# Varying a nanobody against a TusA-related sulfurtransferase

The target, a TusA-related sulfurtransferase from Aquificales: MSKKEEIKVEGATVPVYRFVEDGITYFEFDTSMLGPPEPMINALAVLKLLDSSDKRVIMINHKKPMGLFDKISDKYDYEIEEIDGKYKIIFKLKE

The starting nanobody: EVQLVESGGRLVRTGGSLRLSCAASGFTFSTADMGWFRQAPGKEREVVAAIYVGSGPTWHADFVKGRFTISRDNAKNTVYLQMNSLKPEDTAVYYCAAELSIGPGTRRLRLYWGQGTQVTVSS

A model of the two together, with the target as the first chain:
């Protein structure tokens, strides 16, 4: 895993970090201290970076962001993992 | 069959209060995450509040700023939205929503909607 590097993402209101692991580029952000609409705004902004199959977005949030999954399911696949009362959600481009 | 039936929408004056109700059937209510969304003319539908299973943690949109409160009564299969200090900007159709898993575990979530109830806030 490469070192996490903060990057600028247009439309994001929280820090976004980039790192590489096993040839996959990850963009990670955490909205756990924020309420709607902030998790949705950040997710939609960061998901725009998914332009190839070797990229993923990691979202960390204290709630499952209601409405996000239905809104983006045409373009993206996702897996939801619950860890210590938070949710880690990994998105990728839909094949 | 999932059914969500909203009620309580009406015309109220700026500064007024209103309570919306949503009667749910066709699924195990106590295991579903529930929410309220709204859609103003020409805008996309947006989340107003959500109430999650368990002890019922809630999630409210920043634009309500403590004016709206979501609650649920599992014995009555009903979710509520208490709306206080109403503003003309709150004018919208309000939709009850249920978020249900449609596959193994939580891998696929689907949002189900009611027909909506109109809230109109006059100046």
């Amino acid at each position: 895993m490469s070192k996490k590097e903060e990057i600028k993402v247009e439309g994001a209101t929280v820090p976004v970090y980039r790192f590489v692991e096993d040839g996959i580029t990850y963009f990670e952000f955490d909205t756990s201290m924020l309420g709607p609409p902030e998790p949705m705004i950040n997710a939609l902004a960061v998901l725009k970076l998914l332009d190839s199959s070797d990229k993923r977005v990691i979202m960390i949030n204290h709630k499952k962001p209601m409405g996000l999954f239905d809104k983006i399911s045409d373009k993206y696949d996702y897996e939801i993992e619950e860890i210590d009362g938070k949710y880690k959600i990994i998105f990728k481009l839909k094949e | 069959e999932v059914q969500l039936v909203e009620s309580g929408g009406r015309l109220v004056r700026t500064g007024g209060s209103l309570r919306l109700s949503c009667a749910a059937s066709g699924f195990t209510f106590s295991t579903a995450d529930m929410g309220w969304f709204r859609q103003a003319p020409g805008k996309e539908r947006e989340v107003v509040a959500a109430i999650y299973v368990g002890s019922g943690p809630t999630w409210h949109a920043d634009f309500v700023k403590g004016r709206f409160t979501i609650s649920r009564d599992n014995a009555k299969n009903t979710v509520y939205l208490q709306m206080n200090s109403l503003k003309p900007e709150d004018t919208a159709v309000y939709y009850c929503a249920a978020e249900l898993s449609i596959g193994p575990g939580t891998r696929r979530l689907r949002l189900y909607w009611g027909q909506g109830t109109q809230v109109t806030v006059s100046s």

The target site spans loop residues Pro36, Lys63 and Lys64, helical residues Met66, Gly67 and Phe69 to Lys71, and a strand from Tyr78 to Glu81. The nanobody meets it with its framework and its three binding loops, CDR1 to CDR3. Numbering is sequential along each chain, without an antibody scheme.

All structures and binding outcomes here are computed, not measured. Each round alters the working design, meaning the best nanobody so far.

## Round 1: Asp33→Val + Pro57→Glu

Asp33 in CDR1 forms a salt bridge with target Lys64, while Pro57 in CDR2 rests on target Lys63. Do these changes affect binding at all?

Result: Yes, predicted binding weakens sharply. No reliable pose emerges. Losing the salt bridge may contribute, but neither change is tested alone.

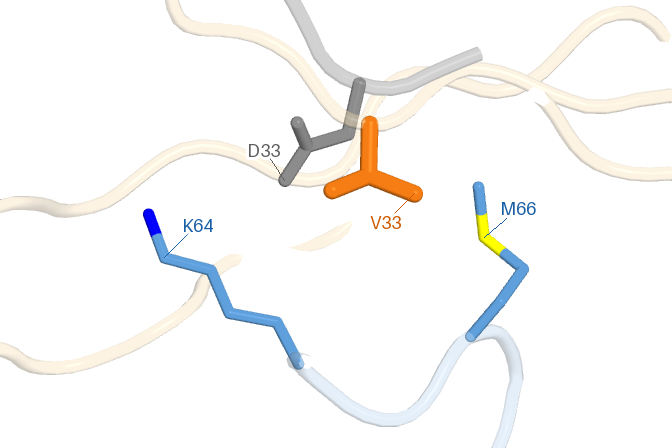
Asp33→Val near target Lys64 and Met66, with the old side chain gray, the new one orange and target residues blue. Dashes in these pictures mark polar contacts in a single prediction; the text counts only contacts that most of the models share.

## Round 2: Leu109→Tyr

Leu109 in CDR3 touches target Phe69, and its backbone hydrogen-bonds to target Tyr78. Does tyrosine improve recognition?

Result: No, predicted recognition is far worse. The nanobody cannot be placed confidently, perhaps because the larger ring does not fit this arrangement.

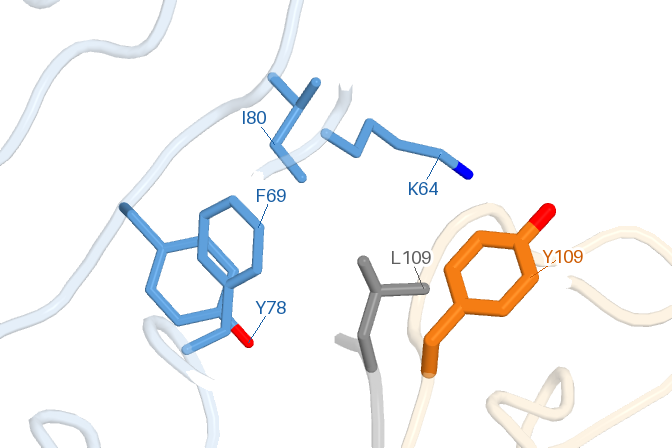
Leu109→Tyr laid onto the earlier pose, near target Phe69, Tyr78 and Ile80.

## Round 3: Tyr52→Gln

Tyr52 in CDR2 lies against target Lys63 and hydrogen-bonds to the backbone of target Lys64. What is glutamine's effect?

Result: Unfavourable, as modelled binding suffers badly. The docking is uncertain. Glutamine can hydrogen-bond, so the missing ring may be the problem.

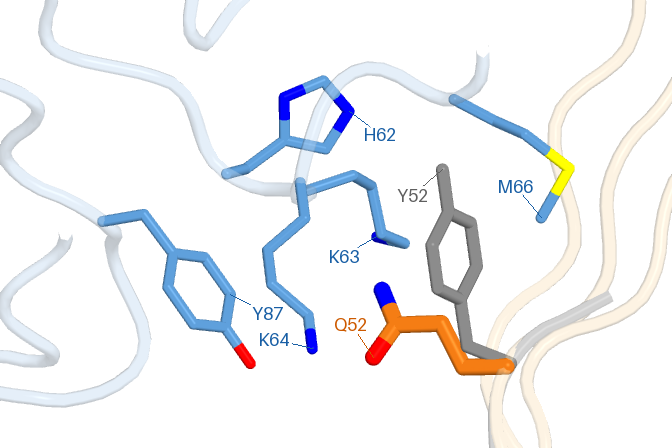
Tyr52→Gln laid onto the earlier pose, near target Lys63 and Lys64.

## Round 4: Tyr52→Leu + Val53→Ala

Tyr52 engages target Lys63 and Lys64, whereas neighbouring Val53 has no consistent target contact. Does replacing both alter binding?

Result: Yes, computed binding is much weaker. No dependable pose appears. Leucine cannot supply tyrosine's side-chain hydrogen bond, though Ala53 may share responsibility.

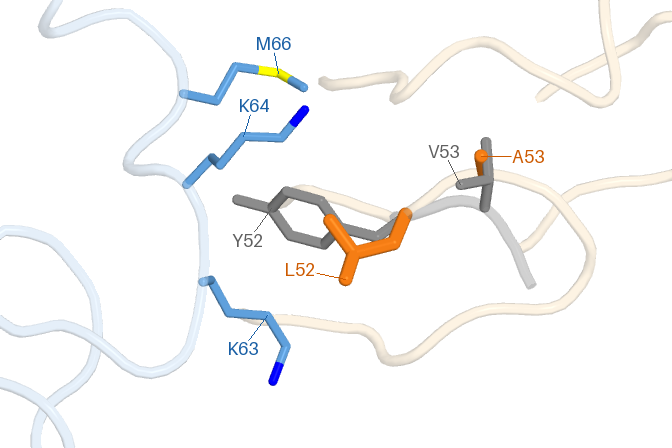
Tyr52→Leu + Val53→Ala on the earlier pose, near target Lys63, Lys64 and Met66.

## Round 5: Tyr52→Asp

An acid replaces the ring that meets target Lys63 and Lys64. Does it confer better recognition?

Result: No, predicted recognition falls steeply. Asp52 touches target Lys63 and forms a salt bridge with it, but nanobody Ala50 loses target Met66 and nanobody Asp62 loses its backbone bond to target Pro36. Charge pairing apparently cannot substitute for tyrosine's shape.

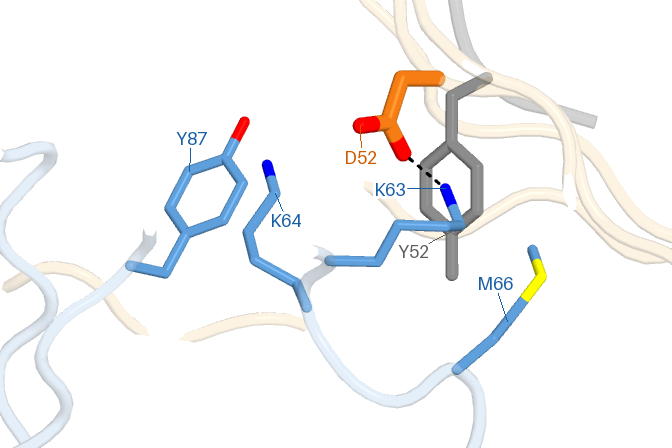
Tyr52→Asp near target Lys63, Lys64 and Met66.

## Round 6: Glu99→Phe + Leu109→Thr

In CDR3, Glu99 contacts target Met66, and Leu109 contacts target Phe69 and Tyr78. How does this pair affect binding?

Result: Unfavourably, with a large predicted loss. Without a trustworthy pose, contacts cannot explain why.

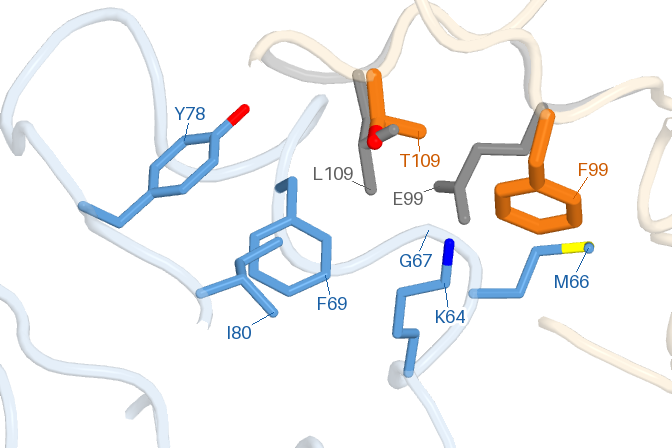
Glu99→Phe + Leu109→Thr on the earlier pose, near target Met66, Phe69 and Tyr78.

## Round 7: Pro57→Glu + Arg108→Pro

Pro57 leans on target Lys63, and Arg108 in CDR3 forms a salt bridge with target Asp77. Do these changes do anything to binding?

Result: Yes, predicted binding strengthens, and both enter the working design. Glu57 forms a salt bridge with target Lys63, and Pro108 meets target Ser73. Target Asp70 gains a salt bridge from nanobody Arg110 and a hydrogen bond from the backbone of nanobody Leu111. Charge matching, a stiffer CDR3 or both could be responsible.

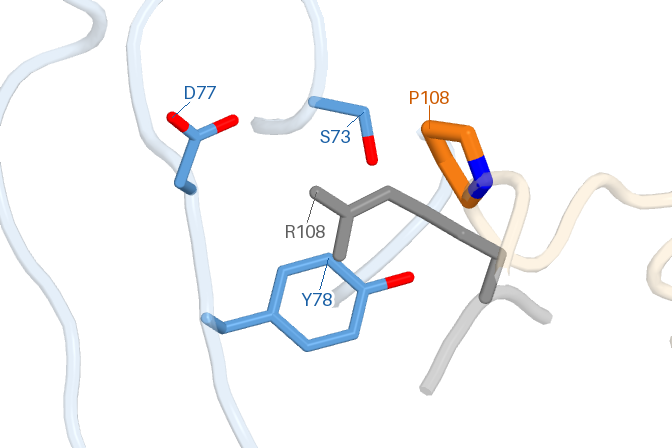
Arg108→Pro near target Ser73, Asp77 and Tyr78.

## Round 8: Ala50→Leu + Leu109→Thr

Ala50 in CDR2 touches target Met66, and Leu109 still meets target Phe69 and Tyr78. Does this pair improve recognition?

Result: No, modelled recognition worsens greatly. The pose is unresolved. Thr109 also features in round 6, hinting that a small polar residue suits this spot poorly.

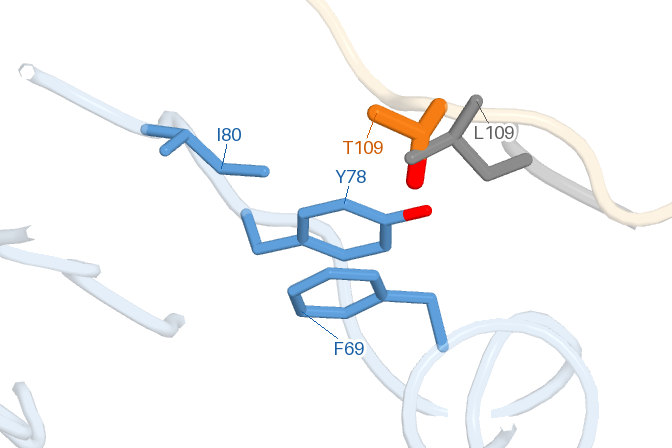
Leu109→Thr near target Phe69, Tyr78 and Ile80.

## Round 9: Trp59→Asp + Leu109→Tyr

Trp59 in CDR2 covers target Pro36, Pro39, His62, Lys63 and Pro65, while Leu109 sits against target Phe69. What effect does replacing them have?

Result: Unfavourable, with far weaker predicted binding. The nanobody shifts, Asp59 forms a salt bridge with target Lys63, and Tyr109 contacts target Tyr78 and Ile80. Aspartate probably cannot replace a broad ring on this proline-rich surface, though its effect is not isolated.

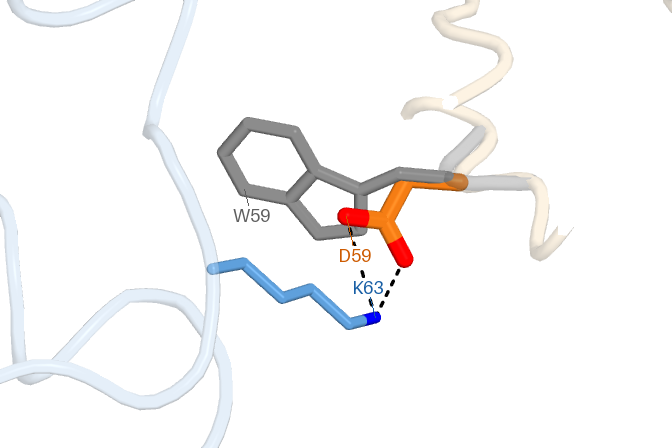
Trp59→Asp near target Lys63, with the old binder laid onto the new pose.

## Round 10: Asp33→Tyr + Tyr52→Asn

Asp33 pairs with target Lys64, and Tyr52 touches target Lys63 and Lys64. Does binding respond to these changes?

Result: Yes, it is predicted to weaken severely. No convincing pose forms, plausibly because both changes disturb the hold on these lysines.

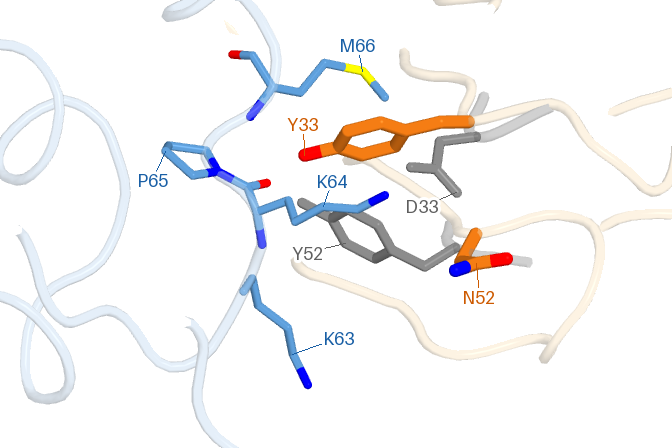
Asp33→Tyr + Tyr52→Asn on the earlier pose, near target Lys63 and Lys64.

## Round 11: Tyr52→Leu + Glu99→Leu

Tyr52 holds the same target lysines, while Glu99 touches target Met66 and hydrogen-bonds to the backbone of target Gly67. Do two leucines improve recognition?

Result: No, computed recognition worsens, though less drastically than with the other Tyr52 replacements. In a shifted pose, Leu99 reaches target Lys64 and Phe69, but Leu52 makes no lasting contact. That loss may outweigh any benefit from Leu99.

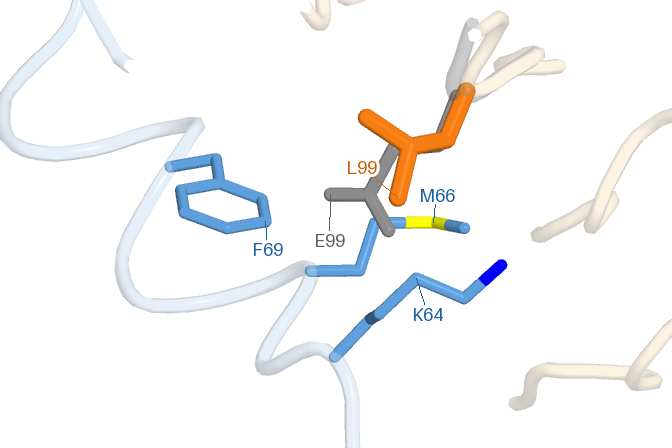
Glu99→Leu near target Lys64, Met66 and Phe69, with the old binder on the new pose.

## Round 12: Asp33→Ser + Leu111→Val

Asp33 pairs with target Lys64. Leu111 in CDR3 touches target Gly67 and Asp70, its backbone hydrogen-bonding to the latter. How do these changes affect binding?

Result: Unfavourably, as predicted binding suffers heavily. Placement is uncertain, and either the lost charge or valine's shorter reach could matter.

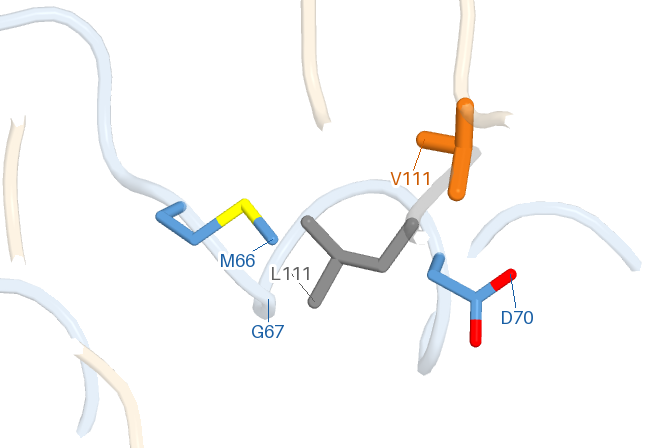
Leu111→Val near target Met66, Gly67 and Asp70.

## Round 13: Glu99→Val + Leu111→His

Glu99 and Leu111 together contact target Met66, Gly67 and Asp70. Does changing both make any difference?

Result: Yes, modelled binding is far weaker. There is no reliable pose, so the cause remains open.

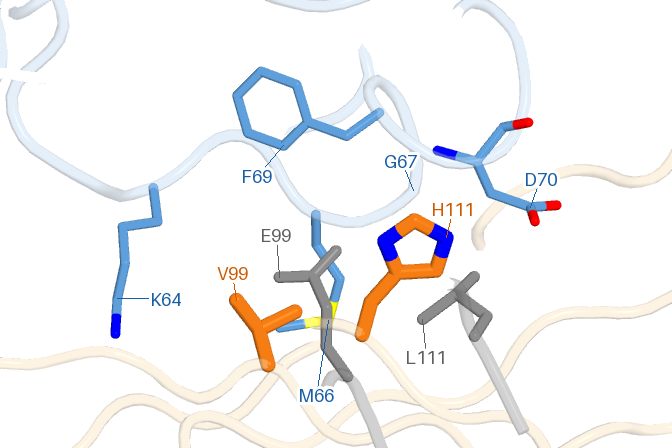
Glu99→Val + Leu111→His near target Met66, Gly67 and Asp70.

## Round 14: Glu99→Leu + Leu109→Tyr

Glu99 meets target Met66 and Gly67, and Leu109 meets target Phe69 and Tyr78. Does this combination confer better recognition?

Result: Yes, predicted recognition improves, and both changes are kept. Leu99 nestles against target Lys64, Met66 and Phe69. Tyr109 lies on target Tyr78 and Ile80, sharing a backbone hydrogen bond with the former.

The pose shifts, bringing framework Phe37 and Arg45 to target Asp70, while nanobody Ala50 slips from target Met66 and nanobody Tyr52 loses its hydrogen bond. Since Tyr109 fares badly in rounds 2 and 9, it may depend on Leu99 taking over the contact with target Phe69.

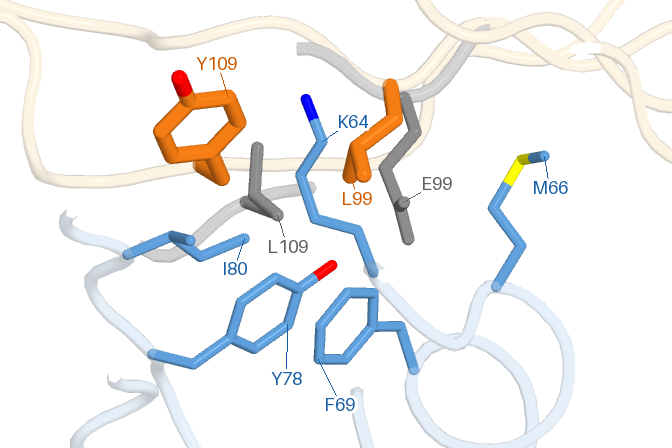
Glu99→Leu + Leu109→Tyr near target Met66, Phe69, Tyr78 and Ile80, with the old binder on the new pose.

## Round 15: Ala50→Leu

Ala50 now only grazes target Met66. What is leucine's effect?

Result: Favourable, as predicted binding improves, and Leu50 joins the working design. It presses against target Met66, probably filling a hydrophobic gap, and nanobody Trp59 regains target Pro36. This points toward Thr109 as the trouble in round 8, although the surrounding design differs.

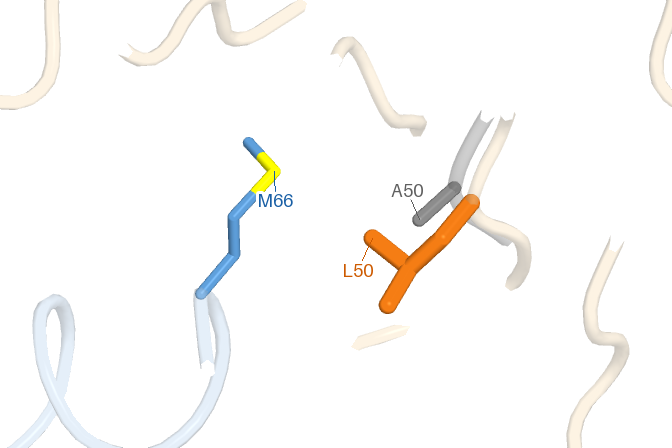
Ala50→Leu near target Met66.

## Round 16: Gly35→Pro + Glu57→Ala

Gly35 in CDR1 just brushes target Met66, and Glu57 pairs with target Lys63. Do these changes alter binding?

Result: Yes, predicted binding drops sharply. Pro35 contacts target Met66, but Ala57 has no stable partner, nanobody Tyr52 leaves target Lys63, and nanobody Trp59 leaves target Pro36. The lost salt bridge or backbone strain from proline could explain it.

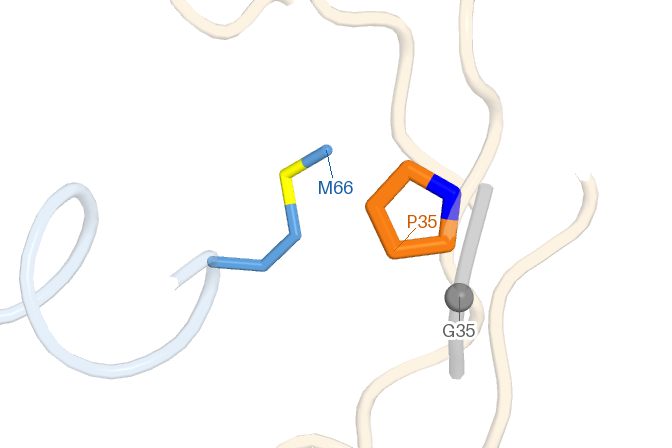
Gly35→Pro near target Met66.

## What this target wants from a binder

The best design comes from round 15 and carries Ala50→Leu + Pro57→Glu + Glu99→Leu + Arg108→Pro + Leu109→Tyr. Its interface is confidently modelled, and its predicted binding is far better than the starting nanobody's.

Its sequence: EVQLVESGGRLVRTGGSLRLSCAASGFTFSTADMGWFRQAPGKEREVVALIYVGSGETWHADFVKGRFTISRDNAKNTVYLQMNSLKPEDTAVYYCAALLSIGPGTRPYRLYWGQGTQVTVSS

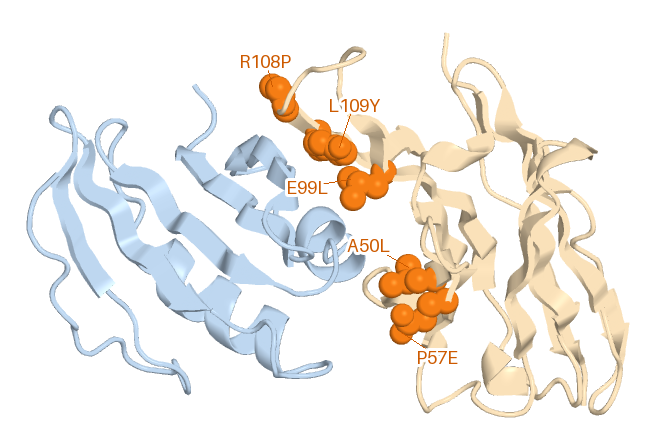
The final complex, with the target pale blue, the binder pale orange and side chains that differ from the start as orange spheres.

The predictions favor a hydrophobic centre, with nanobody Phe37, Leu50, Leu99 and Leu111 around target Met66 and the last two also covering target Phe69. Opposite charges ring it: nanobody Asp33, Glu57 and Glu44 pair with target Lys64, Lys63 and Lys71 respectively, nanobody Arg45 with target Asp70, and nanobody Arg107 with target Glu79 and Glu81.

They also favor aromatic side chains on the flanks: nanobody Tyr52 on target Lys63, Trp59 on target Pro36, and Tyr109, beside Pro108, along the target strand. Tyr109 is favored only alongside Leu99, so a change that loses alone can be worth retesting in combination.

The predictions argue against replacing nanobody Tyr52, even to gain a salt bridge. On evidence from paired changes only, they also discourage threonine at nanobody position 109, proline at 35, and giving up Asp33, Glu57, Trp59 or Leu111.